Engineer: The target is the acyl-CoA thioesterase FadM from Hyphomicrobiales.

Target sequence: MYVWGRLLKLGLSGSKAPLPVPFGQSELSFLTWPWDCDTNLHITNGRYLMLADIGRFDLFRRFGLWDEAMKRGWAPMLGGVNIVFRREIRMWQRFQLTSRIVTWEGTSVIGEHRFVLGETGEGQVAAQALTWGGVYDRKGKRFVPPEEMFQILGVTAEPPEPDENVAAFLAAQRTLRERVKAG

Starting minibinder: DPAERMISIVRNSEKAAEKVFSRLIKLAETSDLKEVKEFKSDLLKVRKNYRKNGLKAASGFELAVLKFQ

Predicted complex (target, then binder):
Amino acid sequence: MYVWGRLLKLGLSGSKAPLPVPFGQSELSFLTWPWDCDTNLHITNGRYLMLADIGRFDLFRRFGLWDEAMKRGWAPMLGGVNIVFRREIRMWQRFQLTSRIVTWEGTSVIGEHRFVLGETGEGQVAAQALTWGGVYDRKGKRFVPPEEMFQILGVTAEPPEPDENVAAFLAAQRTLRERVKAG
Amino acid sequence: DPAERMISIVRNSEKAAEKVFSRLIKLAETSDLKEVKEFKSDLLKVRKNYRKNGLKAASGFELAVLKFQ
């Protein structure tokens, strides 16, 4: 319910201005409503992941990939997250969610989401996440390399070298994935 | 999910729905934000219709939640 309602509202009322591919940043502003909160009147931890989904959707559509995704049967998927919660976001507080592609590797896209108090992105950071995901081609039964997606848009780009934080995230994700596969 | 829980209450229990409306209206009174004032105004209309028509008017609450998220 929550994510679908947000996606519909974004599609009808959100900015349609294109973002530069692949490093443009989505910036979405939110008000924290009572249904975003637990009994302590601050945003629940799980809501951050739902909001990040909306941010990745905003990137995807404003990169110009939506029509191609529908035509080709592509589905964005999340495979892993590392998130740090630094400050509460309380009921009736405004915050900005920023979302961007940091780098990619094989068929994986590494994203960053920042939750910043206030309306302008200049406030204190409440939470920050790295995400490991990709786009699954349901018809072809494979993950789509990011380079293929960029080529459809007429763009060629090299993946940036991971910084220390991103490199640590990737290492931890690989280890955990191997443990999960051994099951 | 809190929104789905509240929507379910409003769909299924007129007595419990009144508590949901009252709590949300009280919470909305703690803010001077224009968007929250608009939510309160709409919610008062939803509650009025719900008192008149009962469970049949439950969709009004769901639409208000969707509008204001």

All structures and binding outcomes here are computed, not measured.

What happens with the binder edits M6D and V65G?

Analyst: They are predicted to destabilize the complex greatly. Both original side chains lie against the target's Trp35. Asp6 hydrogen-bonds to it instead, while Gly65 makes no lasting contact. Removing nonpolar cover from that large ring is a plausible cause, and the starting design remains the incumbent.

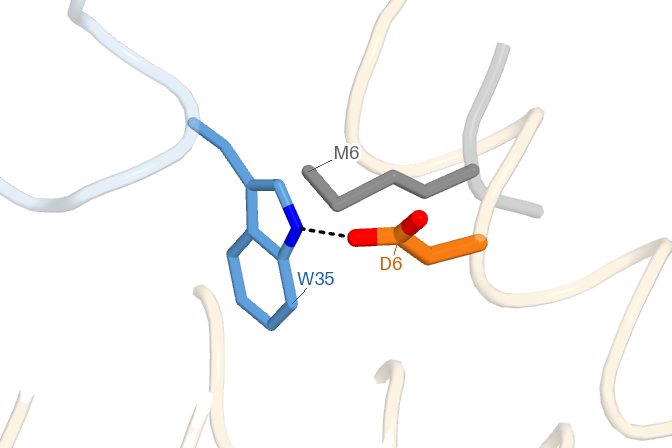
M6D is shown beside Trp35, with the old side chain gray, the new one orange and target residues blue. Only one of the repeated predictions is pictured each time, with dashes for its possible hydrogen bonds; the discussion ignores those that don't recur across predictions.

Engineer: What about A3R with Q69N?

Analyst: That candidate scores below the incumbent and is dropped. Arg3, in the binder's first helix, still touches the target's Trp35. At the binder's C-terminus, Asn69 keeps its backbone hydrogen bonds to the target's Arg6 and Lys9 but no longer reaches Tyr2. Either edit could be responsible.

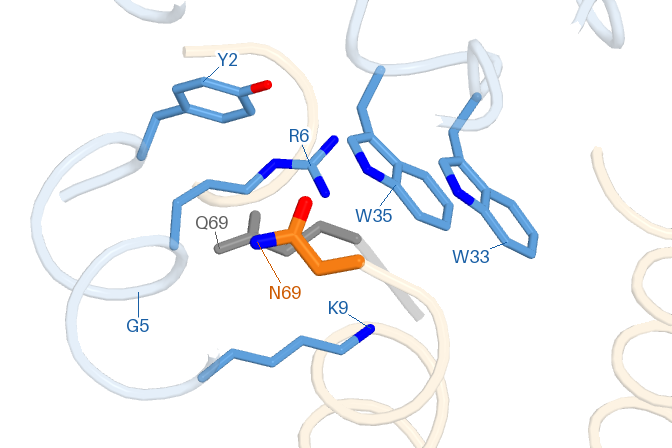
Q69N is shown with target residues including Tyr2, Arg6 and Lys9.

Engineer: And E35L with F68L?

Analyst: Computed binding goes down sharply, and the model cannot place the binder reliably. In the incumbent, Glu35 forms a salt bridge with the target's Arg94, and Phe68 rests against the target's Trp33 and Trp35. Leucine offers neither the charge nor the aromatic face, which may explain the drop.

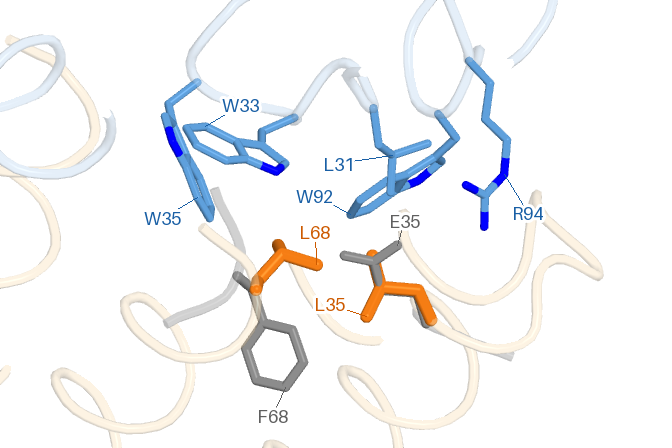
F68L and E35L are shown with the target's Leu31, Trp33, Trp35 and Arg94.

Engineer: How do P2L, A3F, L27K and Q69R fare together?

Analyst: They are computed to be strongly unfavorable, with no dependable binding arrangement. Lys27 brings charge where leucine meets the target's Pro34 and Met91, and Arg69 risks repulsion from the target's Arg6 and Lys9. The other edits enlarge residues touching the target's Trp35, so blame cannot be assigned.

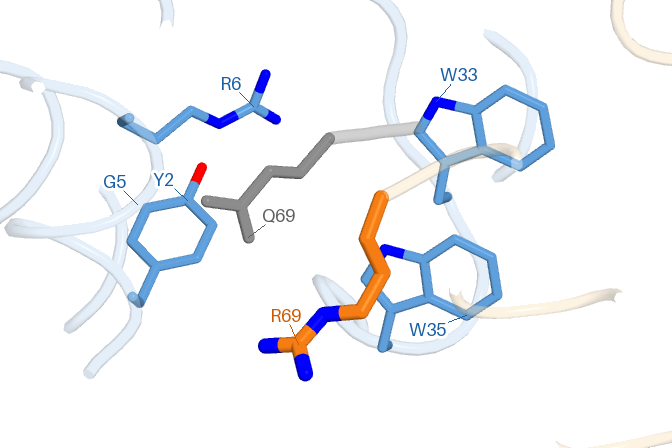
Q69R appears with target residues including Tyr2, Arg6 and Trp35.

Engineer: Suppose the edits are L27A and V65N.

Analyst: The candidate scores far below the incumbent, and its placement is uncertain. Alanine shortens the binder's reach toward the target's Pro34 and Met91, while asparagine replaces a nonpolar neighbor of the target's Trp35. Both could cost hydrophobic contact.

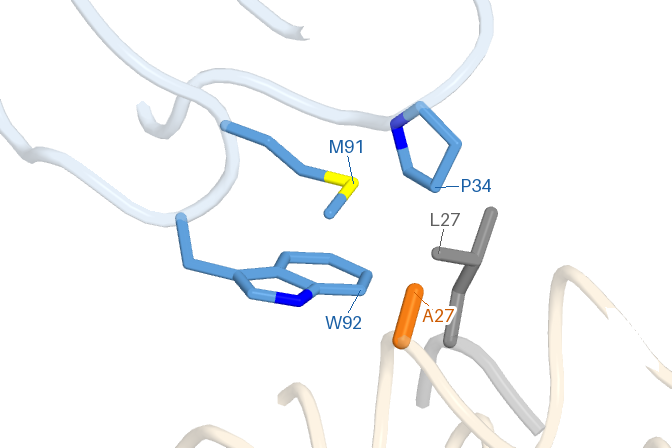
L27A is shown near the target's Pro34, Met91 and Trp92.

Engineer: What does E4D do alongside Q69N?

Analyst: The modelled interface improves, making this the incumbent. Asp4 still touches the target's Met1. Asn69 now uses its amide to hydrogen-bond with the target's Arg6 and Trp35, while retaining contact with Tyr2 and Lys9. Those bonds may help, though the same edit does not form them when paired with A3R.

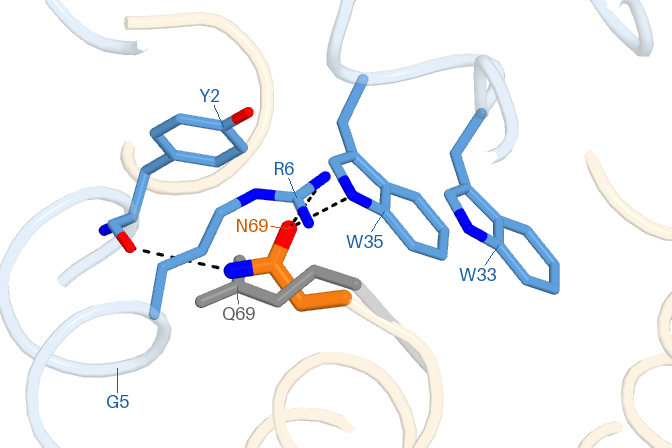
Q69N is drawn with target residues including Tyr2, Arg6 and Trp35.

Engineer: From there, what about F39L and F68Y?

Analyst: Computed binding goes up, and both edits carry forward. Leu39, in the third helix, keeps the target's Trp33 and Trp35 and adds Trp92. Tyr68 stays against Trp33, and its backbone hydrogen bond shifts from that residue to Trp35. The binder's Pro2 also picks up the target's Cys37 and Thr44. The pair may fit the tryptophans more closely.

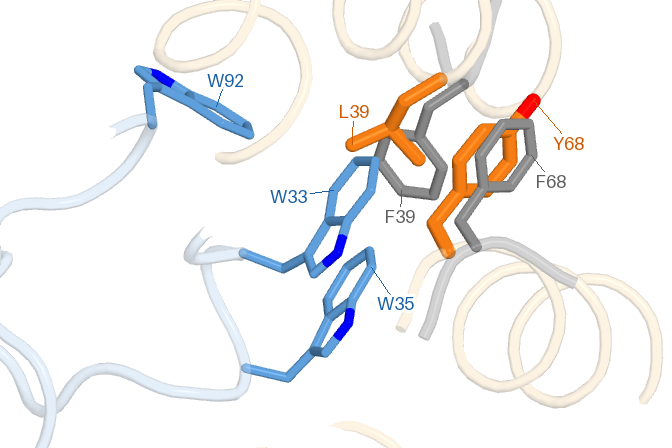
F39L and F68Y are shown among the target's Trp33, Trp35 and Trp92.

Engineer: Next come M6I, I7F, A28L and Y68R.

Analyst: The modelled interface deteriorates badly, so the incumbent stays. Ile6 loses the target's Trp35, and the binder's Pro2 loses its newly gained contacts. Phe7 and Arg68 still touch the target's Met1 and Trp33, respectively, and Leu28 leans more fully on its Trp92. That added contact apparently cannot offset the losses.

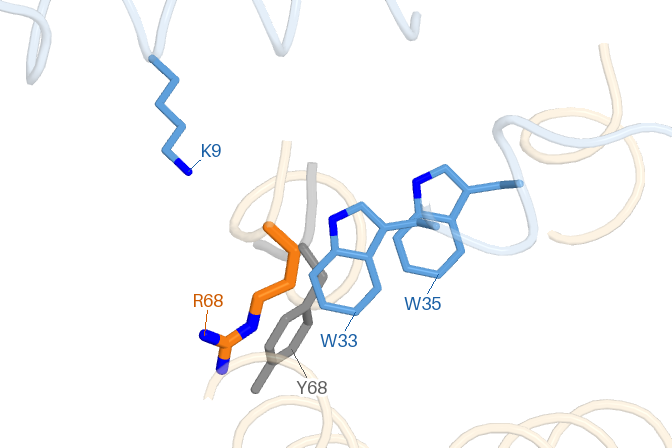
Y68R is shown with the target's Lys9, Trp33 and Trp35.

Engineer: What is the outcome of A3Y, D4Y, I7V and A16G?

Analyst: They are predicted to stabilize the complex, and all four enter the incumbent. Both tyrosines lie against the target's Met1 and Tyr2. Tyr3 also keeps the target's Trp35 and bonds to it backbone to backbone, while Tyr4 hydrogen-bonds to the Tyr2 backbone. Val7 gives up Met1, and Gly16 is off the interface. The broad aromatic rings probably supply the gain, though no edit is isolated.

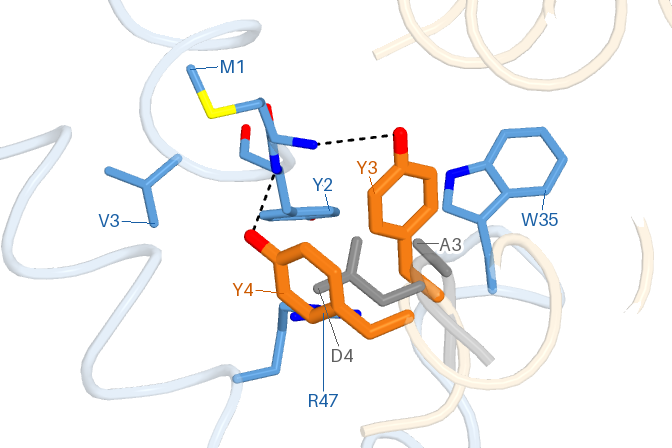
A3Y and D4Y appear with target residues including Met1, Tyr2 and Trp35.

Engineer: How about Y4I, S31I, L39M and L66R?

Analyst: Computed binding falls steeply. Ile4 keeps none of the tyrosine's contacts, and hydrogen bonds vanish between the binder's Thr30 and the target's Trp92, and between the binder's Asn69 and the target's Arg6. The other edited residues keep their partners, so these losses are the likelier explanation.

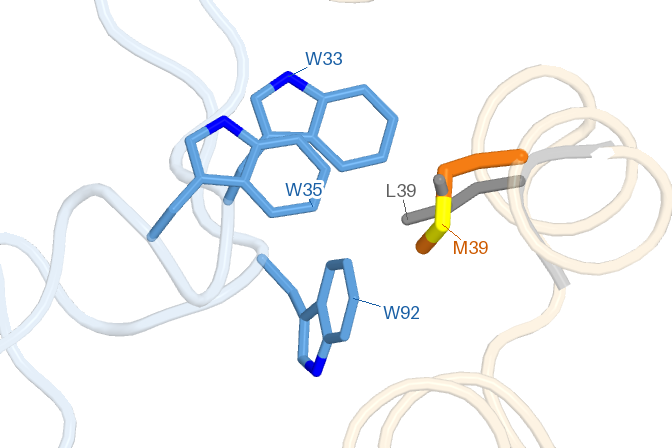
L39M is shown with the target's Trp33, Trp35 and Trp92.

Engineer: And P2M with N69Q?

Analyst: This pair is predicted to destabilize the complex severely. Met2 trades the target's Trp35, Cys37 and Thr44 for Asp38 and Thr39. The longer Gln69 reaches the target's Tyr2 but lacks asparagine's side-chain hydrogen bonds. The binder's Tyr3 also loses its backbone bond, suggesting that rigid proline helps position the first helix.

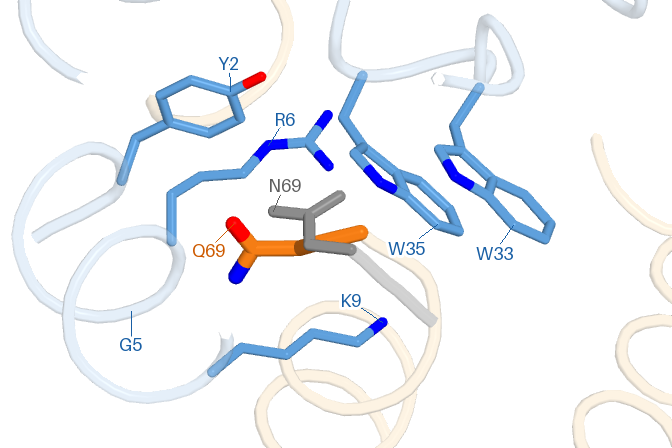
N69Q is shown with target residues including Tyr2, Arg6 and Trp35.

Engineer: What follows from Y4Q, L24M, L66M and N69S?

Analyst: The candidate scores below the incumbent. Gln4 leaves the target's Met1 and Tyr2, and Met66 only grazes its Gly5 and Lys9. Ser69 hydrogen-bonds to the target's Trp35 but no longer to Arg6. Met24 adds contact with Trp35, and the binder's Arg5 pairs with the target's Asp38, but these gains seem insufficient.

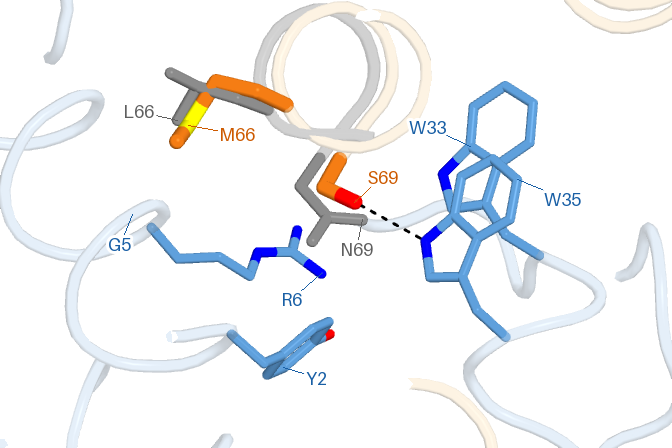
N69S and L66M are drawn with target residues including Gly5, Arg6 and Trp35.

Engineer: What about Y3R with L24M?

Analyst: The result is computed to be highly unfavorable, and no trustworthy binding geometry emerges. Arg3 replaces a ring spanning the target's Met1, Tyr2 and Trp35 with a flexible, charged chain. That is a reasonable suspect, but the change to the binder's Leu24, beside the target's Pro34, may contribute.

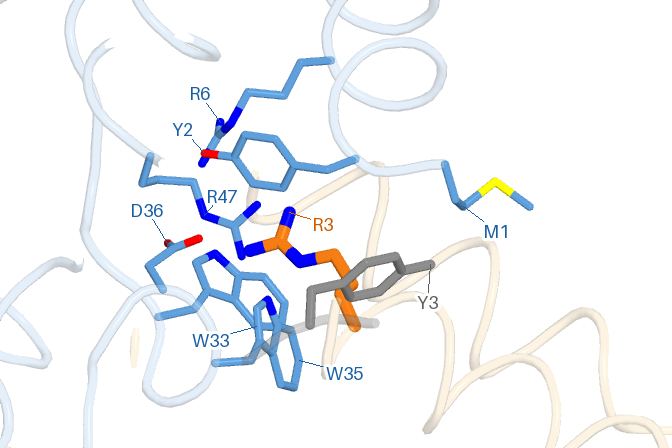
Y3R is shown with target residues including Met1, Tyr2, Trp35 and Arg47.

Engineer: And D1W, L27V, T30V and V65F?

Analyst: Computed binding goes down a long way, with the binder's position unresolved. The edits remove the acid that pairs with the target's Arg47 and the hydroxyl that bonds to its Trp92. They also shorten the binder's Leu27 and add bulk beside the target's Trp35. Any of these could matter.

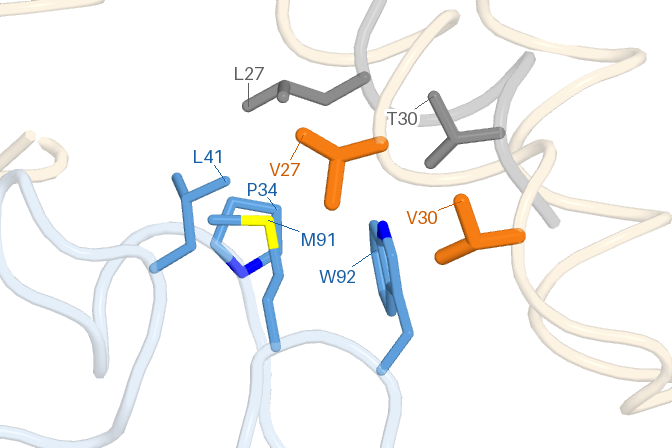
L27V and T30V appear with the target's Pro34, Leu41, Met91 and Trp92.

Engineer: What happens with Y3A and N69Q?

Analyst: The modelled interface deteriorates. Ala3 keeps only the target's Trp35, and the neighboring Tyr4 loses its hold on the target's Tyr2. Gln69 bonds to the target's Arg6 backbone but lacks the bond to Trp35. The binder's two ends both appear to contribute to the decline.

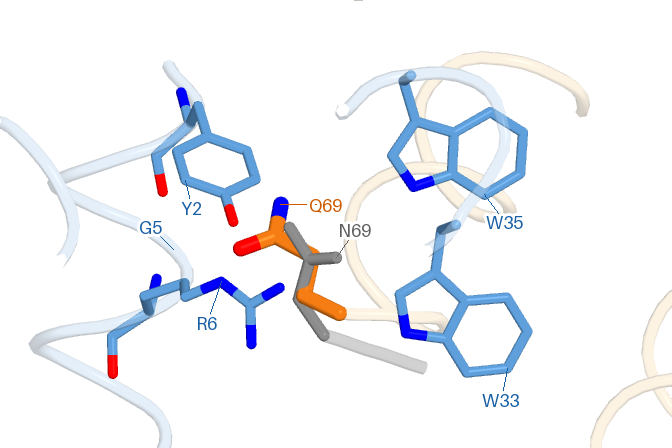
N69Q is drawn beside target residues including Tyr2, Arg6 and Trp35.

Engineer: Which design is best overall?

Analyst: The incumbent, which differs from the start by A3Y, E4Y, I7V, A16G, F39L, F68Y and Q69N. It scores far above the starting design, with a confidently predicted interface.

Final sequence: DPYYRMVSIVRNSEKGAEKVFSRLIKLAETSDLKEVKELKSDLLKVRKNYRKNGLKAASGFELAVLKYN

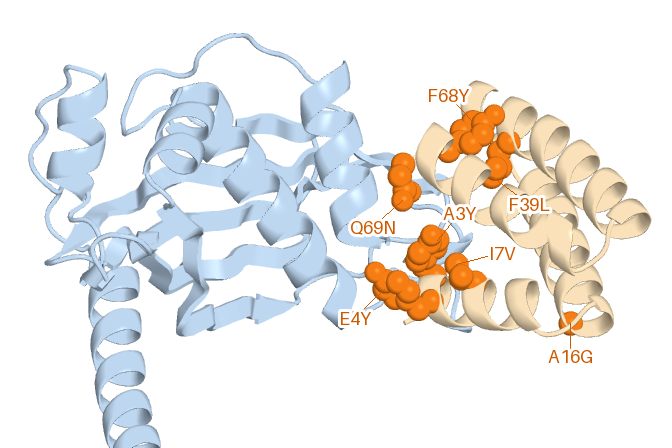
The whole final complex is shown with the target pale blue, the binder pale orange and the changed side chains as orange spheres.

Engineer: What does this target want from a binder?

Analyst: The predictions favor nonpolar cover for the target's Trp33 and Trp35, supplied by the binder's Pro2, Met6, Leu39, Val65 and Tyr68. They favor tyrosines at binder positions 3 and 4 against the target's Met1 and Tyr2, and leucine at 27 against its Pro34, Leu41 and Met91.

Among polar contacts, the favored design has acids at positions 1 and 35 for the target's Arg47 and Arg94, a hydroxyl at 30 for its Trp92, and a short amide at 69 for its Arg6 and Trp35.

The predictions argue against arginine at position 3, losing the ring at 4 or 68, and replacing Pro2, Met6, Leu27 or Val65 with the residues tried. Because every candidate combines edits, each single-position preference remains an inference.